# Side-chain replacements in a nanobody against a Nonomuraea protein

The target is a ricin B lectin domain-containing protein from Nonomuraea, and the sequence shown may be only one domain of it.

Target sequence: MLERVLTMTVATAATLALAAAPARAGDGPWEKARYDAREGSVLVDADRKRITVCDKLRDGTAVRAEYTTTRDQAWTAQAPQGGCRTRRTWLTRITGFRLCTGHLNLGRIAWDGCRHRVKTPDSGRARHHRPFGGSPGE

Starting nanobody (VHH): QVQLQESGGGLVQPGGSLRLSCAASGFTISDYAMSWVRQAPGEGREWVSSIFSKGGYTYYADSVKGRFTIARDNVKNTLYLLMDSLKSDDTAVYYCARHEGEEEFSSWGQGTQVTVSS

Computed backbone of the complex, before any changes:
Amino acid sequence: MLERVLTMTVATAATLALAAAPARAGDGPWEKARYDAREGSVLVDADRKRITVCDKLRDGTAVRAEYTTTRDQAWTAQAPQGGCRTRRTWLTRITGFRLCTGHLNLGRIAWDGCRHRVKTPDSGRARHHRPFGGSPGE
Amino acid sequence: QVQLQESGGGLVQPGGSLRLSCAASGFTISDYAMSWVRQAPGEGREWVSSIFSKGGYTYYADSVKGRFTIARDNVKNTLYLLMDSLKSDDTAVYYCARHEGEEEFSSWGQGTQVTVSS
Repeated sequence: MLERVLTMTVATAATLALAAAPARAGDGPWEKARYDAREGSVLVDADRKRITVCDKLRDGTAVRAEYTTTRDQAWTAQAPQGGCRTRRTWLTRITGFRLCTGHLNLGRIAWDGCRHRVKTPDSGRARHHRPFGGSPGE
Repeated sequence: QVQLQESGGGLVQPGGSLRLSCAASGFTISDYAMSWVRQAPGEGREWVSSIFSKGGYTYYADSVKGRFTIARDNVKNTLYLLMDSLKSDDTAVYYCARHEGEEEFSSWGQGTQVTVSS
């Protein structure tokens, strides 16, 4: 019994590790939305109020998320080299994003392009918090 | 270089009005969400008002709703805060700020003092 469980666990773990990155991107509207690539990743939380972009490489590759929100707003968030950056919304919700990559050139970033946009429809479960006083729209 | 310079503060009686200006240079003000934030002596910063880059959406703290108006002049590259019915609680240094994200600011002005004497 123990040997069969260990054998299945090892085979399953190896298979899941190889398939983990792209299979988890763009989960349903009530779940986190993720896009993983070799250069970096983007994660939008289920409430559509938080986006995290990470740079996976330390080779001078630059990584940013370009994201849209309700109220027709568009933003960018650039990851630090080999690290992550999180942005929060307050008055809006994230409606989509795309991962963009670039490289350092003469002390500036030359942006090379962006992957396909991932839509993040509103889950309807989360309420936004108020880090400041006041009400949206009034 | 990105610069923001506030002006128009001063001493005013309760019930009075002021118009604050924030001249922007080094960027086009209409491309960014902009805010006014104030800080009373010995207190933390308090958000006052925001205007979004698209759609002209404006937002106000409950403490100033109906009394303050945020506006933007894209030709002059200037943000305004029109303050009416001023109260002693409005006494603060007022800063304009450019957003980098909805909750994040990339640049601040030096501030302009507003004093409402009772």

Numbering is sequential along each chain, not by an antibody scheme. The site on the target comprises strand residues D72, Q73, W75, T76 and T86 to R88, with loop residues R71, T89 to T92 and R130 to F132. The structures here are computed, so every effect on binding is a prediction rather than a measurement.

Each mutant is made from the template, the best design so far, which at first is the starting nanobody. All replacements are in the binder.

1. Would K54D in CDR2 and E104G in CDR3 strengthen how the binder grips the target? Prediction: No, they greatly weaken the grip. In the template, the backbone of K54 hydrogen-bonds to target Q73, while E104 lies against target R87 and forms a salt bridge with it. The mutant cannot be placed reliably, so the reasons are inferred: glycine gives up the salt bridge, and aspartate brings a negative charge near target D72. Either could be responsible, and neither is kept.

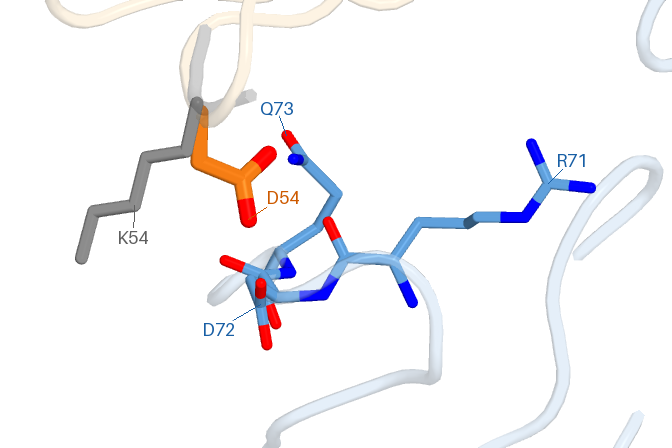
K54D laid onto the template's pose near target R71, D72 and Q73, with the old side chain gray, the new one orange and target residues blue. These views use one predicted model apiece and draw its polar contacts as dashes; the text counts only contacts that most of the models share.

2. Is the mutant with S53P in CDR2 and E103P in CDR3 going to bind the target worse? Prediction: Yes, much worse. Binder S53 hydrogen-bonds to target Q73 through both backbone and side chain, and E103 rests against target R88, T89 and W90. No dependable pose emerges for the mutant. Proline lacks a backbone NH and restricts the chain's shape, so it may distort either loop. The template stays.

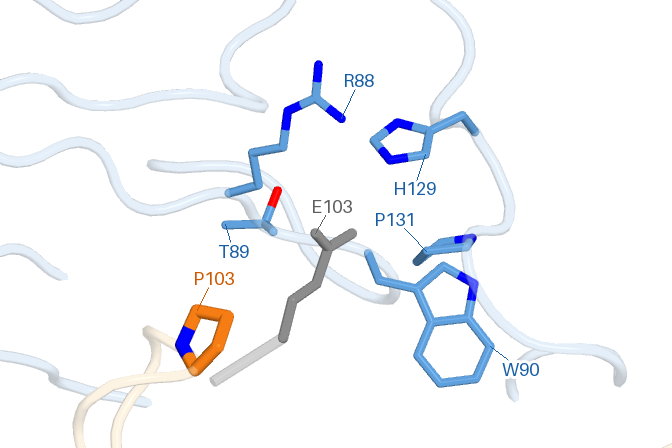
E103P laid onto the template's pose, near target R88, T89 and W90.

3. Do E102D and E103V, both in CDR3, make the binder–target association less stable? Prediction: Yes, it becomes far less stable. Binder E102 nestles into the target loop from T89 to T92, hydrogen-bonding to the backbone of W90, L91 and T92 and to the T92 side chain. Aspartate keeps the charge but is one methylene shorter and may not reach these partners. The mutant's placement is uncertain, and valine could share the blame. Both replacements are dropped.

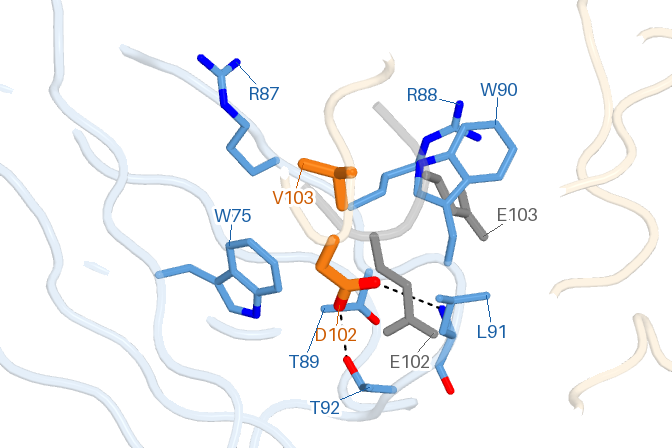
E102D and E103V with target W75 and the stretch from R87 to T92.

4. How would binding shift if the binder took on S53A in CDR2 and E103A in CDR3? Prediction: It would probably strengthen. A53 loses the side-chain hydrogen bond to target Q73 but keeps the backbone one. A103 still touches target R88 and lets go of T89 and W90. The binder shifts, and its E102 gains contact with target W75. Smaller side chains may let the loops settle better, though neither replacement can be credited alone. This mutant becomes the template.

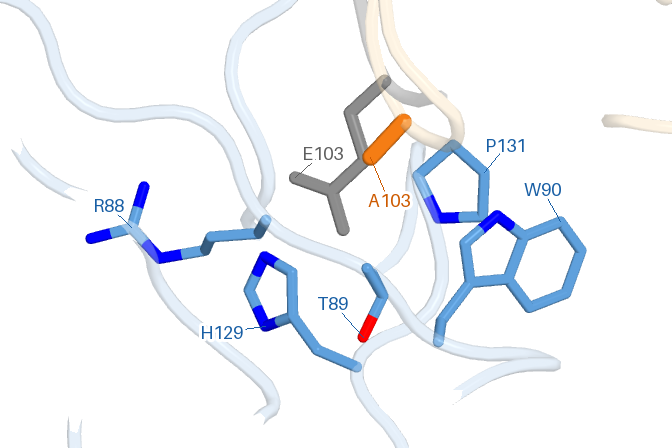
E103A beside target R88, T89 and W90.

5. Is binding diminished in the mutant with S30R in CDR1 and F52L in CDR2? Prediction: No, it is greatly enhanced. Binder position 30 has no lasting contact with the target as either serine or arginine. F52 lies against target R71, Q73, L91 and T92, whereas L52 meets only R71 and Q73. Leucine may fit this spot more comfortably than a rigid ring, but the contacts do not explain so large a gain, and an indirect effect of R30 remains possible. Both replacements enter the template.

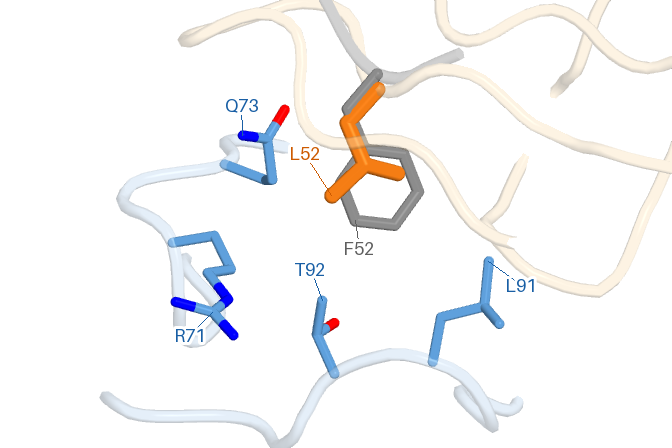
F52L among target R71, Q73, L91 and T92.

6. Would L52F in CDR2 and G101K in CDR3 tighten the binder's hold? Prediction: No, they loosen it severely. In the template, L52 contacts target R71 and Q73, and G101 only grazes target W75 and R87. The mutant has no trustworthy pose. Earlier designs dock with phenylalanine at 52, which casts suspicion on the lysine: it adds bulk and a positive charge near target R87. The template is unchanged.

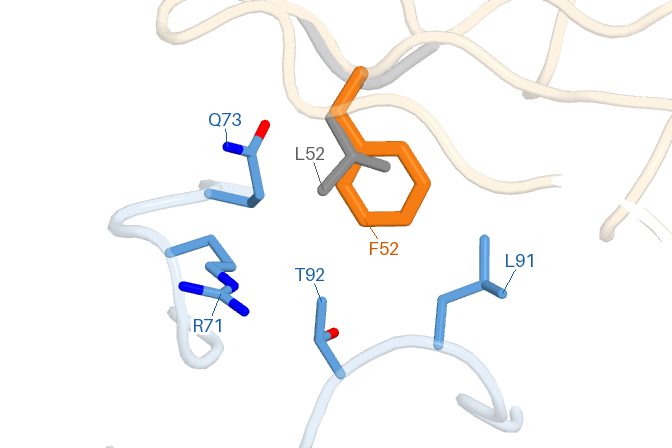
L52F laid onto the template's pose, with target R71, Q73, L91 and T92.

7. Is the mutant with Y59D in CDR2 and G101Y in CDR3 going to bind worse? Prediction: Yes, far worse. The ring of binder Y59 leans on target L91, a nonpolar contact that a short, charged aspartate is ill suited to make. Tyrosine at 101 may crowd target W75 and R87, or prevent a loop shape that glycine allows. With no reliable structure for the mutant, both ideas remain inferences. Neither replacement is kept.

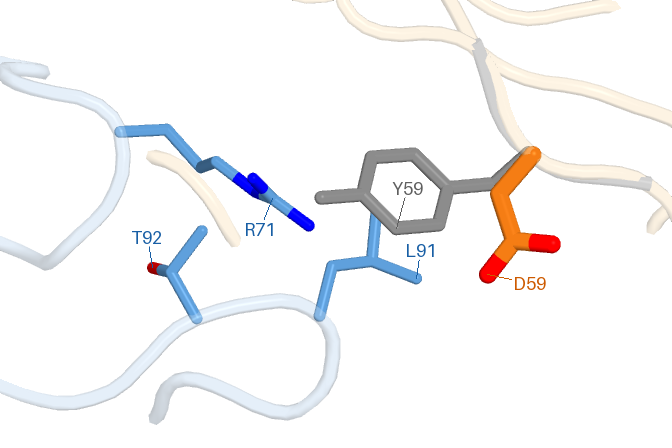
Y59D laid onto the template's pose, near target R71, L91 and T92.

8. Do K54S in CDR2 and E102N in CDR3 make the association less stable? Prediction: Yes, much less stable. In this template, K54 touches target D72 and bonds through its backbone to Q73, while E102 holds the target's W90 to T92 stretch. The mutant cannot be docked with confidence. Serine removes a positive charge beside an acidic residue, and asparagine, shorter than glutamate and neutral, is probably a poorer partner for backbone NH groups. The template stays.

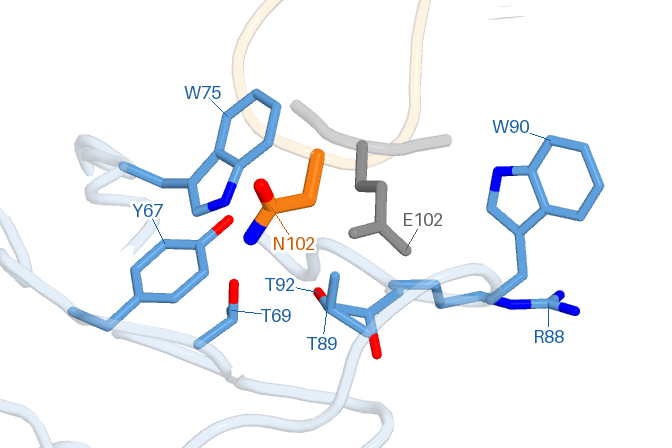
E102N laid onto the template's pose, with target W75, T89, W90 and T92.

9. How would binding shift with S50K and Y57F, both in CDR2? Prediction: It would likely weaken sharply. Binder S50 just brushes target L91, and Y57 lies against target R71. Where the mutant sits is unclear. Phenylalanine preserves the ring, so the likelier trouble is a long, charged lysine beside the nonpolar L91, although the effects are not separated. Both replacements are discarded.

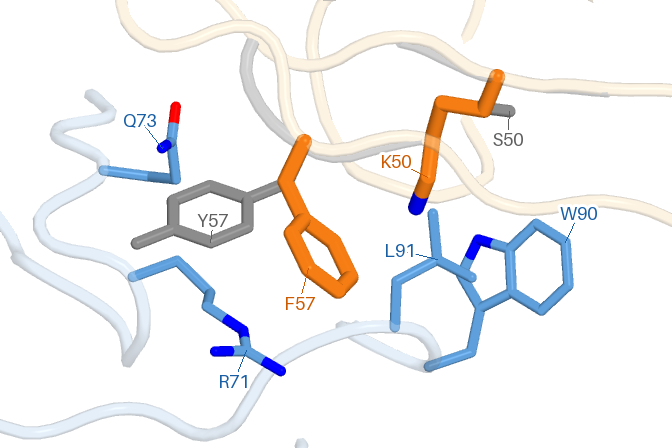
Y57F and S50K laid onto the template's pose, with target R71, Q73, W90 and L91.

10. Is binding diminished in the mutant with K54S in CDR2 and G101W in CDR3? Prediction: Yes, greatly diminished. Binder K54 contacts target D72 and Q73, while G101 skims target W75 and R87, and the mutant finds no convincing pose. Lysine, tyrosine and tryptophan at 101 all accompany large predicted losses, suggesting little room for a big side chain. Each comes with another replacement, however, and K54S also appears in mutant 8. The template stands.

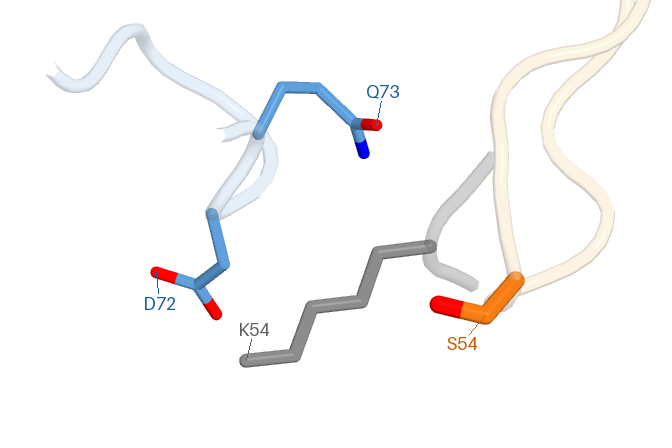
K54S laid onto the template's pose, beside target D72 and Q73.

11. Would A33M in CDR1 strengthen the binder's grip? Prediction: Yes, it strengthens binding. Alanine scarcely reaches target W75, whereas methionine settles against it, with a shift in pose. As the only change, this replacement earns the credit. Its flexible, nonpolar side chain probably covers tryptophan surface that a methyl group leaves open. M33 joins the template.

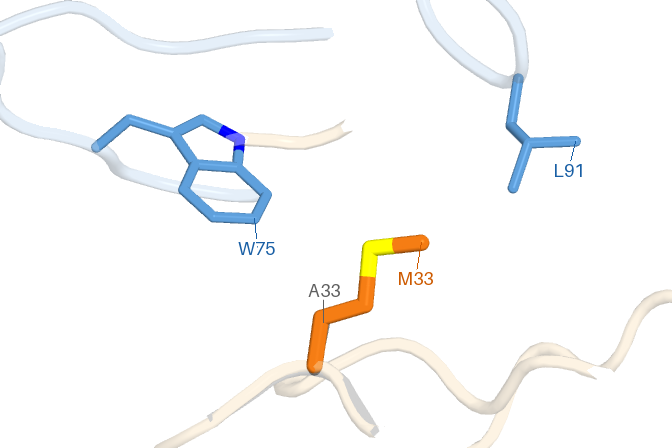
A33M near target W75 and L91, with the old binder laid onto the new pose.

12. Is the mutant with Y59I in CDR2 and E102S in CDR3 going to bind worse? Prediction: Yes, by a wide margin. Here binder Y59 hydrogen-bonds to target R71 as well as touching L91, and isoleucine has no hydroxyl for that bond. Serine is probably too short to reproduce the bonds from E102 to target W90, L91 and T92. The mutant's pose is too uncertain to confirm either loss, and the template is retained.

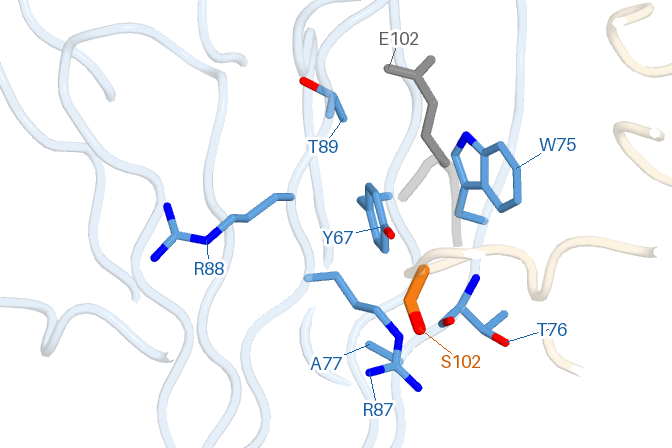
E102S laid onto the template's pose, with target W75, R87, R88 and T89.

13. Does E102H in CDR3 make the association less stable? Prediction: Yes, far less stable. Histidine hydrogen-bonds to target Y67 and touches Y67, W75, R88 and T89, but the glutamate's bonds to W90, L91 and T92 vanish. The binder moves, so that E100 loses its salt bridge to target R87, and A103 loses its packing and backbone bond with target R88. New contacts from M33 to target W90 and L91, and from K54 to target D72, apparently do not compensate. This lone replacement points to glutamate as an anchor, and the template keeps it.

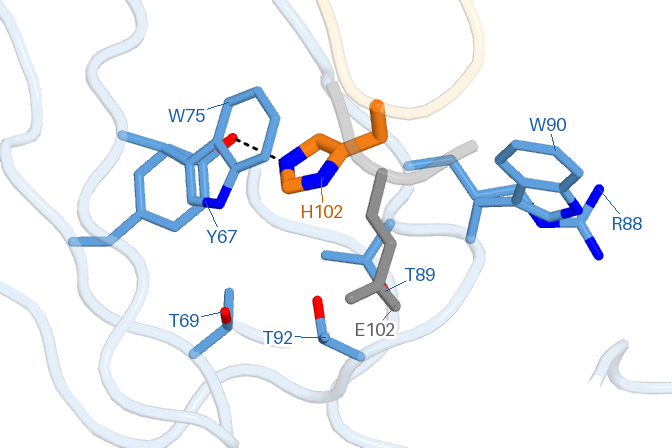
E102H among target Y67, W75, R88, T89, W90 and T92.

14. How would binding shift if the binder took on M33L in CDR1 and L52F in CDR2? Prediction: It would likely weaken. L33 still meets target W75. F52 keeps target Q73 but trades R71 for L91 and T92. As the pose shifts, binder A53 loses its backbone bond to target Q73, while K54 gains contact with target D72. The result agrees with mutants 5 and 6 in suggesting leucine over phenylalanine at 52, though none isolates that position. Neither replacement is carried forward.

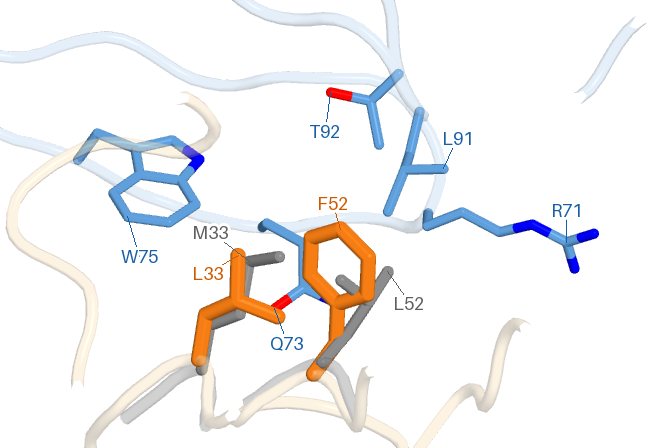
L52F and M33L with target R71, Q73, W75, L91 and T92.

15. Is binding diminished in the mutant with Y57K in CDR2 and A103R in CDR3? Prediction: No, it stays about the same. K57 lies against target R71 as the tyrosine does, and R103 remains against target R88, each bringing like charges together. R103 lacks alanine's backbone bond to R88, but reaches target W90 and hydrogen-bonds to the T89 backbone. In the shifted pose, the backbones of binder K54 and E102 lose their bonds to target Q73 and W90, respectively. Gains and losses may roughly cancel, and the template stays.

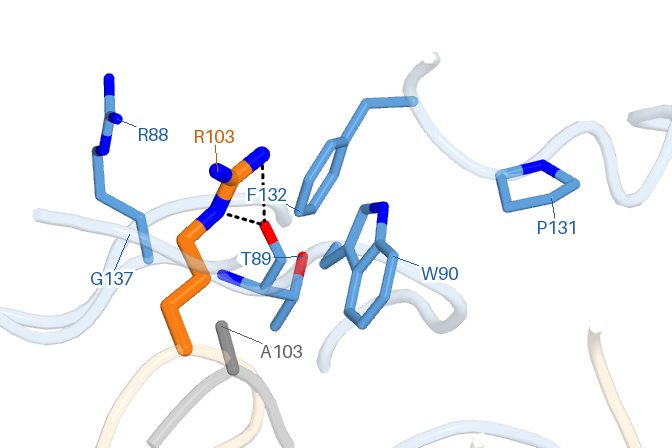
A103R beside target R88, T89, W90, P131 and F132.

16. Would S50W in CDR2 and H99M in CDR3 strengthen the grip? Prediction: No, they weaken it greatly. W50 presses against target W90 and L91, where serine only brushes L91, while M99 largely gives up histidine's contact with target W75. The pose changes: binder W47 and E102 lose their packing against target W90, and A103 loses its backbone bond to target R88, although K54 gains contact with target D72. The new tryptophan may displace better contacts, and the loss at W75 may add to the cost. Both replacements are dropped.

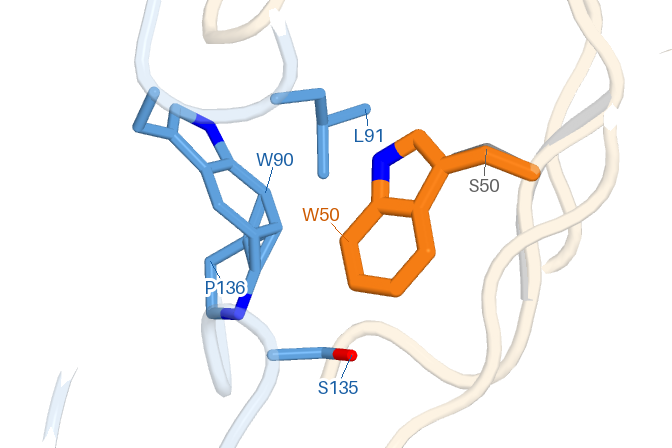
S50W near target W90 and L91, with the old binder laid onto the new pose.

The best design overall is mutant 11, which carries S30R, A33M, F52L, S53A and E103A. It is predicted to bind far better than the starting nanobody, and its interface is modelled with confidence.

Final sequence: QVQLQESGGGLVQPGGSLRLSCAASGFTIRDYMMSWVRQAPGEGREWVSSILAKGGYTYYADSVKGRFTIARDNVKNTLYLLMDSLKSDDTAVYYCARHEGEAEFSSWGQGTQVTVSS

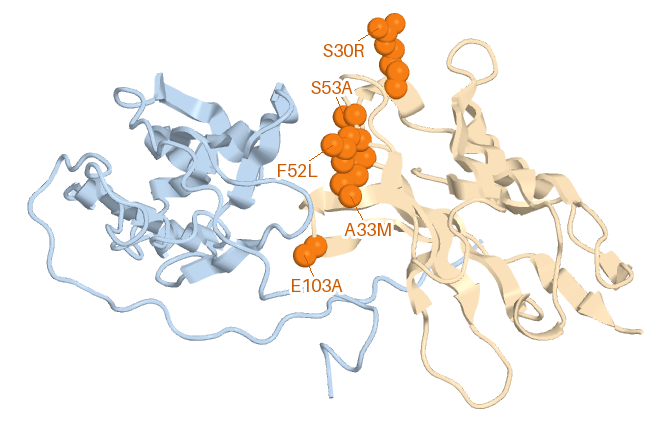
The whole final complex, with the target pale blue, the binder pale orange and the side chains that differ from the start as orange spheres.

Against this target, the predictions most clearly favor glutamate at binder position 102, where its length and charge appear to suit the backbone of the target's W90 to T92 loop. Around it, acidic E100 and E104 pair with target R87, and M33 and H99 cover target W75, with methionine preferred to alanine at 33. Aromatic side chains supply further contacts: W47 with target W90 and R130, Y57 with target R71, Y59 with target R71 and L91, and F105 with target F132.

On the less certain evidence of paired replacements, the predictions favor leucine at binder position 52, alanine at 53 and lysine at 54, facing the target around Q73. Alanine suits 103, though arginine there is tolerated together with lysine at 57. They argue against replacing E102 and, more tentatively, against large side chains at 50 or 101, proline at 53 or 103, and giving up Y59 or E104. New contacts are not expected to help when they cost the binder its hold on the target's R88 to T92 stretch.